Biochemist: A lone cysteine sits among the helix residues of the site on our target, a polymerase beta nucleotidyltransferase domain-containing protein from Streptomyces. The binder is a nanobody.

The target sequence is: MPYVEQILDQVLTCCSVNLTEVQLHVFGSAIKPDNRQPKDVDILLVYREGNLSLAHDICDRIRSLVTYPPIDILALSLEEERETNFIEGVNAKRFWPSEDAAN

The starting design is: QLQLVESGGGLVQAGGSMRLSCAASRNIRLDIMGWHRQAPGKQRELVAKIVLGVTVYADSVKGRFTISRDNTKNTVYLQMNSLKVEDTAVYYCAARATNEFKDYWGQGTQVTVSS

The predicted pose of the binder on its target:
Amino acid sequence: MPYVEQILDQVLTCCSVNLTEVQLHVFGSAIKPDNRQPKDVDILLVYREGNLSLAHDICDRIRSLVTYPPIDILALSLEEERETNFIEGVNAKRFWPSEDAAN
Amino acid sequence: QLQLVESGGGLVQAGGSMRLSCAASRNIRLDIMGWHRQAPGKQRELVAKIVLGVTVYADSVKGRFTISRDNTKNTVYLQMNSLKVEDTAVYYCAARATNEFKDYWGQGTQVTVSS
């Protein structure tokens, strides 16, 4: 998924200052192995209940700075994620925080 | 601002079926949509939620109620089967508007289940 990885890198770059307080996942058609250039990229942002204004700001930054392909952002609090089990339900893949790379 | 308008309520006999509709004033694909209900003298309770294709139901309605959505009509539905007198309540459509991090509520529709 090199094209999708470039889009996700743009997302991370635009928001690097405050990303320690959220988790980002990609889901939908962008995670299908045969879909090299999806028409849009679906992103899940998971945030702690007390960080609602930060989550809002991060979403606004992503939408304003990553304009192509269209970015769809779903924001769930930790409680909403636990209630829905959305990550498992759509097989979302975490891209932030990154998996520990060998270090 | 998101507006939500419920319809489809009314009187139904126990064992019957009814479908509620909630029309939204804009696209709701990425919003957390749900139905809540409030019986007289009781607290408002969650009935069902839908976020994209993922659904959650209260234990009291599992197997009898189905939440669904039609994105082309910006509409959420609640199909209620095998209705019981205990299902009598005002039913509210609710949305968590994720772009705004804000909750919106409809004005409610009365469902009355008679024995």
């Amino acid at each position: 998924m090199p094209y999708v990885e470039q889009i996700l890198d743009q997302v991370l770059t635009c928001c690097s200052v405050n990303l320690t307080e959220v988790q980002l996942h990609v889901f939908g058609s962008a995670i299908k192995p045969d879909n090299r250039q999806p028409k849009d990229v679906d992103i899940l942002l998971v945030y702690r209940e007390g960080n609602l204004s930060l989550a809002h700001d991060i979403c606004d930054r992503i939408r304003s700075l990553v304009t192509y392909p269209p970015i769809d952002i779903l924001a769930l609090s930790l409680e909403e994620e636990r209630e829905t089990n959305f990550i498992e339900g759509v097989n979302a893949k975490r891209f932030w925080p990154s998996e520990d790379a060998a270090n | 601002q998101l507006q939500l308008v419920e319809s489809g309520g009314g009187l139904v006999q126990a064992g019957g079926s009814m479908r509620l509709s909630c029309a939204a004033s804009r696209n709701i694909r990425l919003d957390i949509m749900g139905w809540h209900r409030q019986a007289p003298g009781k607290q408002r309770e969650l009935v069902a939620k839908i976020v994209l294709g993922v659904t959650v139901y209260a234990d009291s309605v599992k197997g009898r109620f189905t939440i669904s959505r039609d994105n082309t009509k910006n509409t959420v539905y609640l199909q209620m089967n095998s209705l019981k007198v205990e299902d009598t309540a005002v039913y509210y459509c609710a949305a968590r508007a994720t772009n705004e991090f804000k909750d919106y509520w409809g004005q409610g529709t009365q469902v009355t289940v008679s024995s």

Numbering is sequential along each chain, with no antibody scheme. How do the two proteins meet?

Structural biologist: All the structures and binding outcomes here come from computation, and none has been measured. In the starting model, the nanobody uses all three of its binding loops. CDR1 reaches the target's Asp42 and Asp72, CDR2 lies against the helix carrying its Thr84 and Phe86, and CDR3 covers the area around that cysteine, Cys59. Each mutant is built on the running best and compared with it, beginning with the starting design.

Biochemist: What happens with Leu30Ile + Lys49Glu + Arg96His in the binder?

Structural biologist: That mutant comes out far behind in the prediction. Originally, Leu30 in CDR1 rests on the target's Asp72, Lys49 in CDR2 forms a salt bridge with its Glu83, and Arg96 in CDR3 pairs with its Glu80 and hydrogen-bonds to its Tyr47. The mutant cannot be placed reliably. A glutamate facing Glu83 could be repelled, but the effects of the three substitutions cannot be separated.

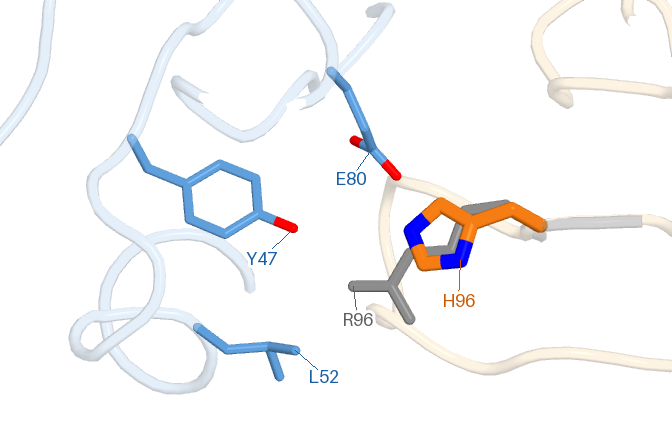
Arg96His laid onto the earlier design's pose, with the old side chain gray, the new one orange, and target Tyr47, Leu52 and Glu80 blue. These views use one predicted model apiece and draw its polar contacts as dashes; the text goes by what most predictions agree on, which may be fewer bonds.

Biochemist: And Val54Tyr, in CDR2?

Structural biologist: It comes out behind in the prediction. Valine sits against the target's Thr84 and Phe86, whereas tyrosine leaves the docking uncertain. Its ring may be too large to lie so close to the helix.

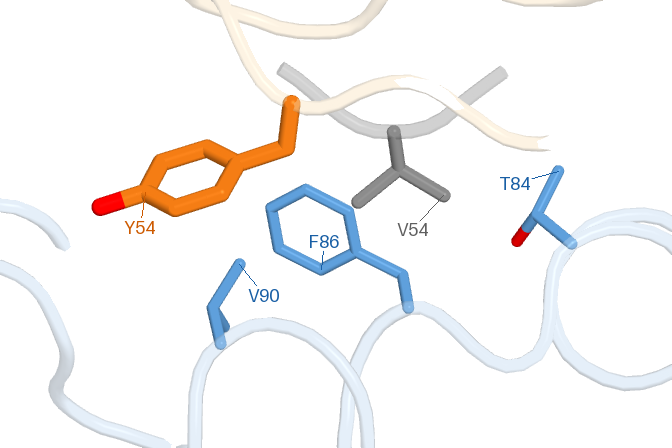
Val54Tyr with target Thr84, Phe86 and Val90.

Biochemist: What about Arg96Gln?

Structural biologist: The prediction puts it far behind. Arginine's links to the target's Tyr47 and Glu80 give way to a complex with no dependable arrangement. Glutamine can hydrogen-bond but is shorter and neutral, so the starting design may rely on arginine's reach or charge.

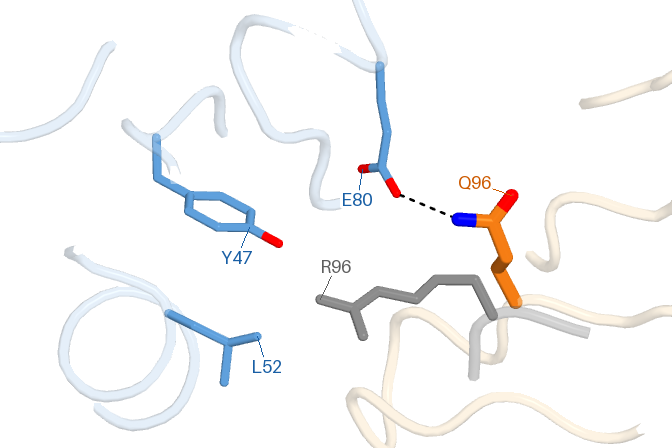
Arg96Gln with target Tyr47, Leu52 and Glu80.

Biochemist: How does Phe101Val fare, in CDR3?

Structural biologist: This one falls behind in the prediction. The phenylalanine nestles among the target's Tyr47, Leu52, Ala55, His56, Cys59 and Ala75, a largely nonpolar pocket between helix and strands. Valine probably fills too little of it, though the mutant's position is too uncertain to show that.

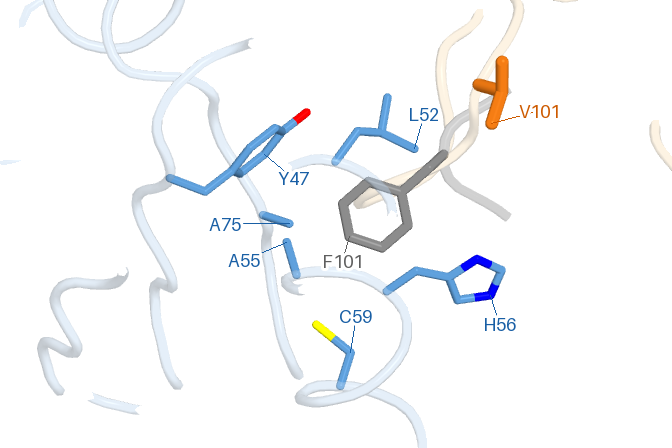
Phe101Val laid onto the earlier design's pose, with target Tyr47, Leu52, Ala55, His56, Cys59 and Ala75.

Biochemist: What does Val51Tyr do in CDR2?

Structural biologist: In the prediction it comes out far behind. Valine fits against the target's Leu74, Thr84 and Phe86, and with tyrosine no convincing complex emerges. I infer a snug hydrophobic space with little room for a large ring and its hydroxyl.

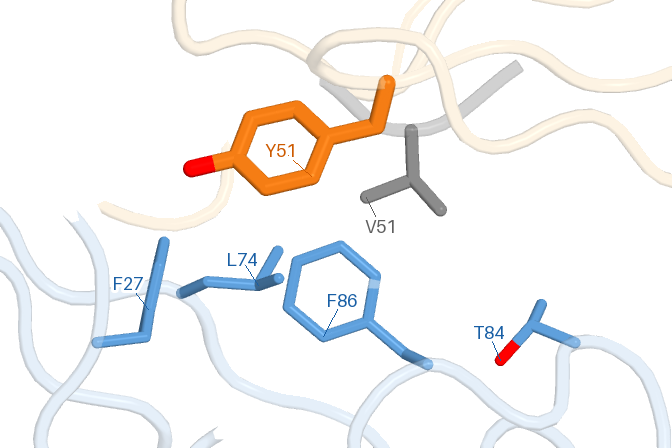
Val51Tyr with target Phe27, Leu74, Thr84 and Phe86.

Biochemist: And Arg96Ile?

Structural biologist: It lands far behind in the prediction, without a settled position on the target. Isoleucine's hydrocarbon side chain can replace neither the salt bridge to the target's Glu80 nor the hydrogen bond to its Tyr47. As with glutamine, this design seems to miss those polar links.

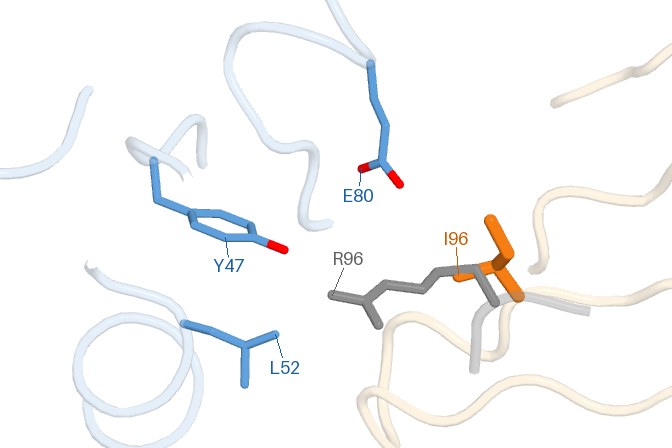
Arg96Ile with target Tyr47, Leu52 and Glu80.

Biochemist: What comes of Arg29Ser + Lys49Gly + Asn99Gln?

Structural biologist: Together they come out far behind in the prediction. Beforehand, Arg29 in CDR1 forms salt bridges with the target's Asp42 and Asp72, Lys49 pairs with its Glu83, and Asn99 in CDR3 hydrogen-bonds to its Arg63. Afterwards there is no trustworthy placement. Removing positive charges opposite an acidic surface is a plausible cause, but no substitution is isolated.

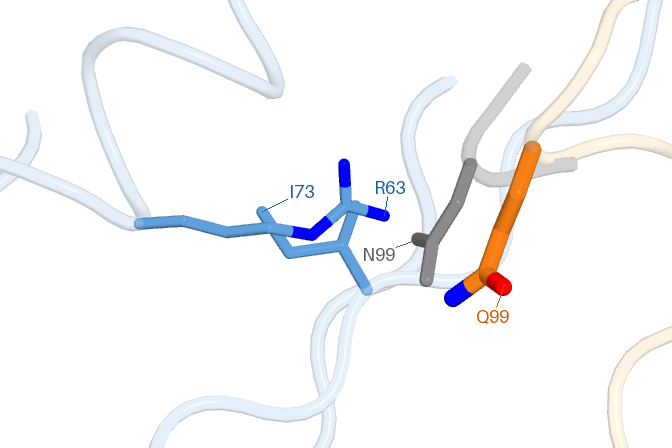
Asn99Gln with target Arg63 and Ile73.

Biochemist: How about Gly53Tyr, in CDR2?

Structural biologist: It comes out ahead in the prediction. Glycine has no consistent contact with the target, while tyrosine lies against the target's Val90. The ring probably helps by covering a nonpolar spot on the helix, extending the interface. This mutant becomes the running best.

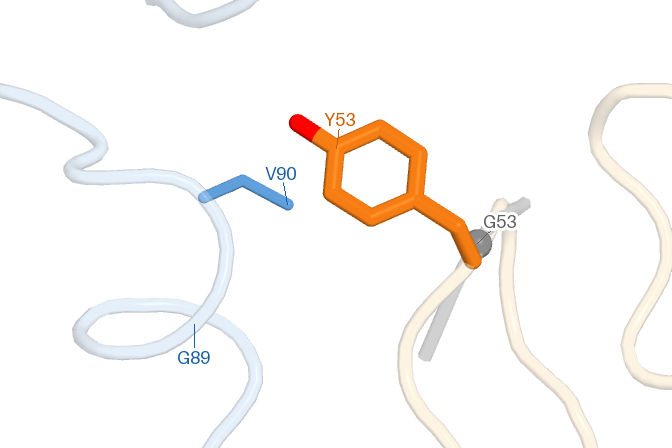
Gly53Tyr with target Gly89 and Val90.

Biochemist: What happens with Arg29Lys?

Structural biologist: The prediction places it behind the new running best. Arginine bridges the target's Asp42 and Asp72, but lysine finds no lasting partner, and the binder's Thr98 also loses touch with the target's Leu74. Charge alone seems insufficient. Arginine's broad guanidinium group can span neighbouring carboxylates more readily than lysine's single amino group.

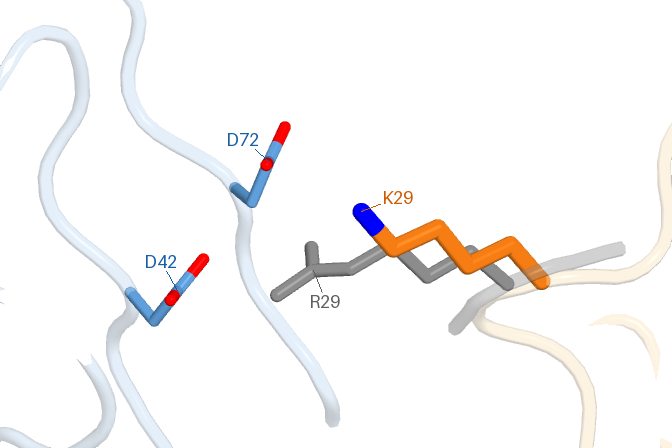
Arg29Lys with target Asp42 and Asp72.

Biochemist: And Leu30Asp?

Structural biologist: That comes out far behind in the prediction. Leucine rests on the target's Asp72, whereas aspartate only grazes its Leu74. The binder's Arg29 loses its salt bridges, and its Thr98 comes away from Leu74. A negative charge beside the target's aspartates probably pushes the loop out of position.

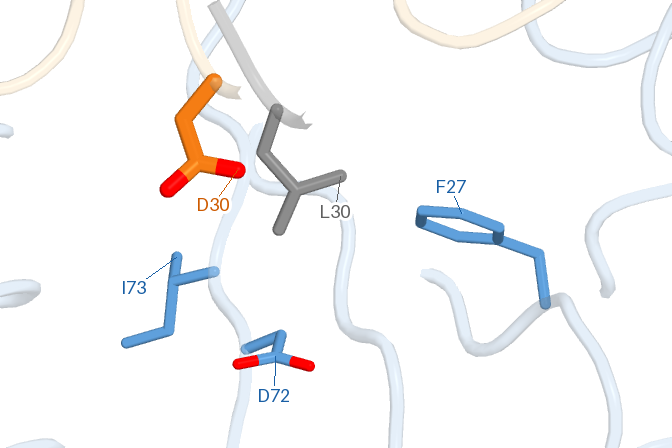
Leu30Asp with target Phe27, Asp72 and Ile73.

Biochemist: What does Phe101Val do now that the binder carries Tyr53?

Structural biologist: Here it ends up far behind in the prediction. Valine still reaches the target's Leu52 and His56, but gives up the ring's contacts with Tyr47, Ala55, Cys59 and Ala75. The binder's Asn99 gains a backbone hydrogen bond to the target's His56, apparently too little to make up for an underfilled pocket.

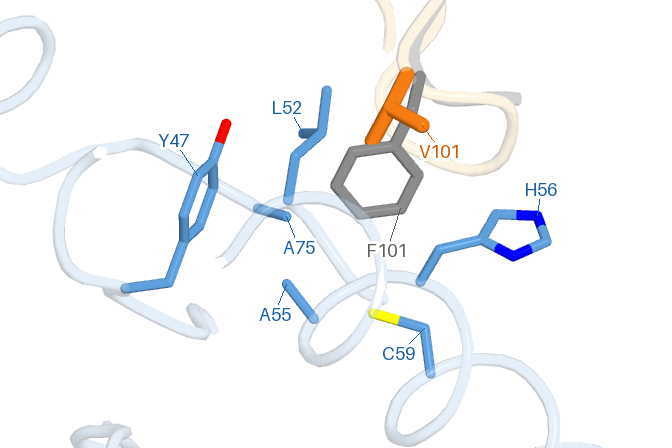
Phe101Val with target Tyr47, Leu52, Ala55, His56, Cys59 and Ala75.

Biochemist: How does Leu30His + Ile32Met + Lys49His fare?

Structural biologist: The combination comes out far behind in the prediction. In the running best, Leu30 touches the target's Asp72, its CDR1 neighbour Ile32 lies on the target's Leu76 and Glu80, and Lys49 pairs with the target's Glu83. The mutant has no reliable orientation. Histidine, being mostly neutral, is a weak stand-in for lysine, but the altered shapes in CDR1 could matter as much.

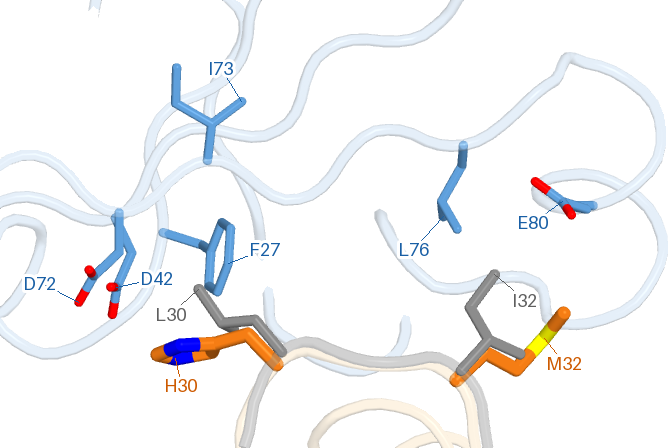
Leu30His + Ile32Met laid onto the earlier design's pose, with target Phe27, Asp42, Asp72, Ile73, Leu76 and Glu80.

Biochemist: And Arg96His by itself?

Structural biologist: It comes out about level in the prediction, and the running best keeps arginine. Histidine holds no stable contact in place of those with the target's Tyr47 and Glu80, so the contacts do not explain the result. Perhaps the binder's Tyr53 makes those links less necessary, or perhaps histidine is better tolerated than glutamine or isoleucine. Both the background and the substitution differ, so I cannot tell.

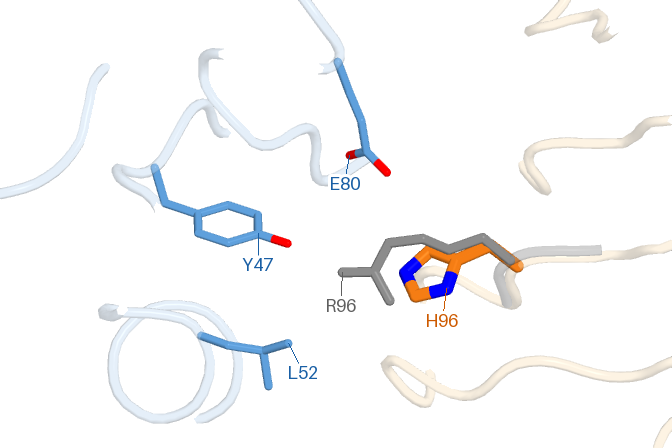
Arg96His with target Tyr47, Leu52 and Glu80.

Biochemist: What about Val51Asp + Val56Ile + Glu100Arg?

Structural biologist: The prediction leaves that mutant far behind, with its docking unresolved. Before the change, Val51 contacts the target's Leu74 and Phe86, Val56 in CDR2 meets its Thr84, and Glu100 in CDR3 just brushes its His56. Burying aspartate against nonpolar residues is usually costly, which makes it my main suspect, though the other substitutions may contribute.

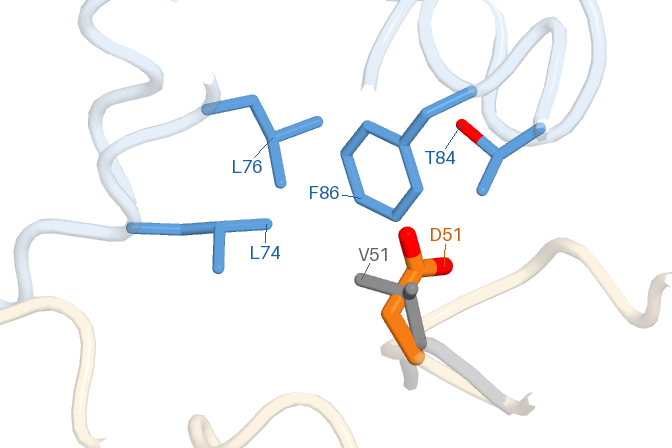
Val51Asp laid onto the earlier design's pose, with target Leu74, Leu76, Thr84 and Phe86.

Biochemist: How does Phe101Leu compare?

Structural biologist: It comes out behind in the prediction. Leucine retains the target's Leu52, Ala55 and His56 but misses Tyr47, Cys59 and Ala75. Taken with valine, this suggests that being hydrophobic is not enough, and that the pocket favors the length and flat face of the ring.

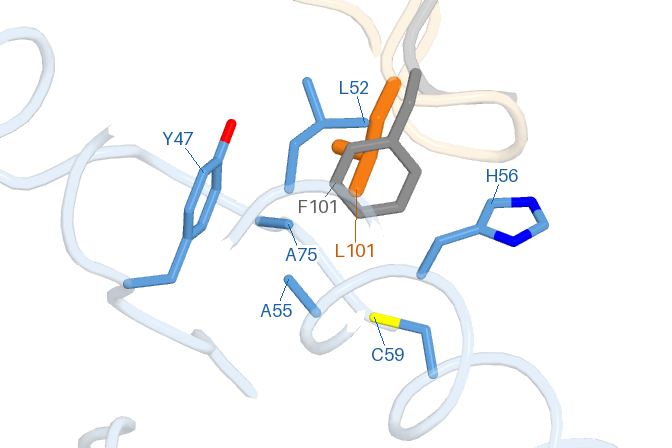
Phe101Leu with target Tyr47, Leu52, Ala55, His56, Cys59 and Ala75.

Biochemist: And Val54Asn?

Structural biologist: In the prediction, this mutant falls behind. Valine in the running best touches the target's Thr84, Phe86 and Gly89, while asparagine keeps only Phe86, although the binder's Val51 picks up Thr84. A polar amide probably suits this face of the helix less well than a branched hydrocarbon does.

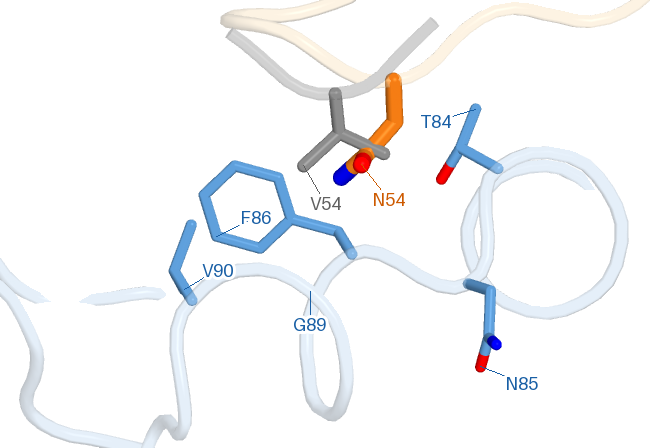
Val54Asn with target Thr84, Asn85, Phe86, Gly89 and Val90.

Biochemist: What does Thr98Ser do in CDR3?

Structural biologist: The prediction puts it ahead. Serine keeps threonine's contact with the target's Leu74 and adds a hydrogen bond to the backbone of its Ala75. Dropping the methyl group may let the hydroxyl turn toward that strand. Ser98 joins Tyr53 in the running best.

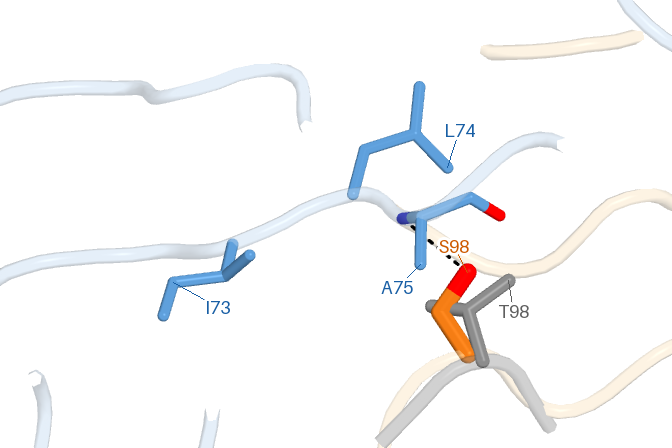
Thr98Ser with target Ile73, Leu74 and Ala75.

Biochemist: How about Leu30Trp?

Structural biologist: It comes out behind in the prediction. Tryptophan keeps leucine's contact with the target's Asp72 and spreads onto its Phe27 and Asp42. However, the binder's Arg29 loses its salt bridges, and its Ser98 no longer rests on the target's Leu74. The bulky ring seems to gain surface at the expense of its neighbours' interactions.

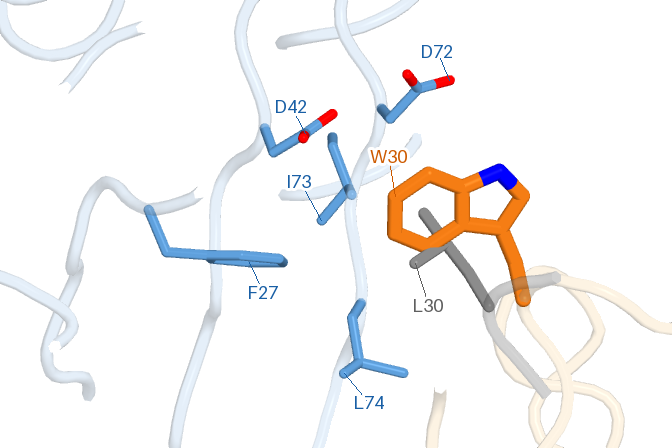
Leu30Trp with target Phe27, Asp42, Asp72, Ile73 and Leu74.

Biochemist: What happens with Leu52Val + Val54Ile + Asn99Ile?

Structural biologist: This mutant comes out ahead in the prediction and becomes the running best. At binder position 52 in CDR2, valine keeps the target's Phe86 but lets go of its Phe27. Val54, by now touching the target's Phe86 and Gly89, becomes an isoleucine that also reaches Thr84 and Val90. At position 99, asparagine's hydrogen bond to the target's Arg63 gives way to one from the isoleucine backbone to the target's His56. Fuller coverage of the helix may explain the gain, but the credit belongs to the set.

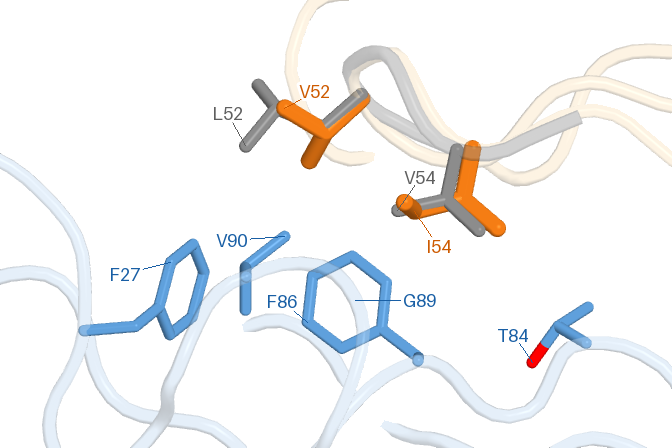
Val54Ile + Leu52Val with target Phe27, Thr84, Phe86, Gly89 and Val90.

Biochemist: Which design is best overall?

Structural biologist: The one carrying Leu52Val + Gly53Tyr + Val54Ile + Thr98Ser + Asn99Ile. It comes out far ahead of the starting design in the prediction, and its interface is modelled with confidence.

Its sequence is: QLQLVESGGGLVQAGGSMRLSCAASRNIRLDIMGWHRQAPGKQRELVAKIVVYITVYADSVKGRFTISRDNTKNTVYLQMNSLKVEDTAVYYCAARASIEFKDYWGQGTQVTVSS

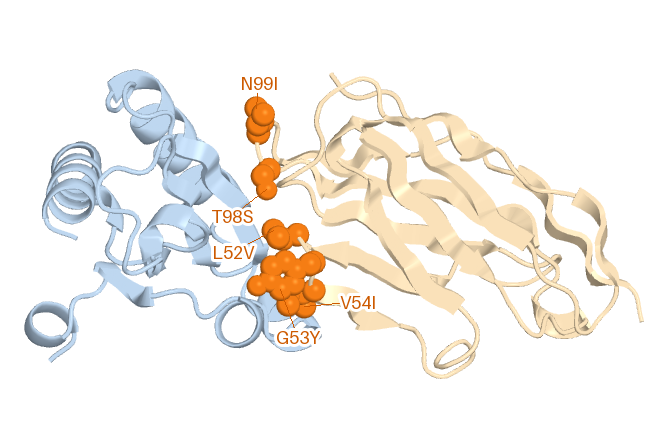
The whole final complex, with the target pale blue, the binder pale orange, and side chains that differ from the start as orange spheres.

Biochemist: So what does this target want from a binder?

Structural biologist: In CDR3, the predictions favor phenylalanine at position 101, filling the pocket around the target's Cys59, and a small hydroxyl side chain at 98 that can reach the backbone of the target's Ala75. In CDR2 they favor compact, branched hydrophobic residues at 51, 52, 54 and 56, over the patch around the target's Thr84 and Phe86, with tyrosine at 53 extending to its Val90.

Opposite the acidic residues, they favor arginine at binder position 29 for the target's Asp42 and Asp72, with leucine beside it at 30. The best design also retains Ile32 against the target's Leu76 and Glu80, and Lys49 against its Glu83, though neither is ever changed alone. Arginine at 96, facing the target's Glu80, is the safer choice, although histidine draws level in a design with Tyr53.

The predictions argue against smaller aliphatic residues at binder position 101, tyrosine at 51 or 54, asparagine at 54, lysine at 29, and glutamine or isoleucine at 96. They also disfavor an acidic or very bulky residue at 30, since either costs the neighbouring arginine its modelled salt bridges.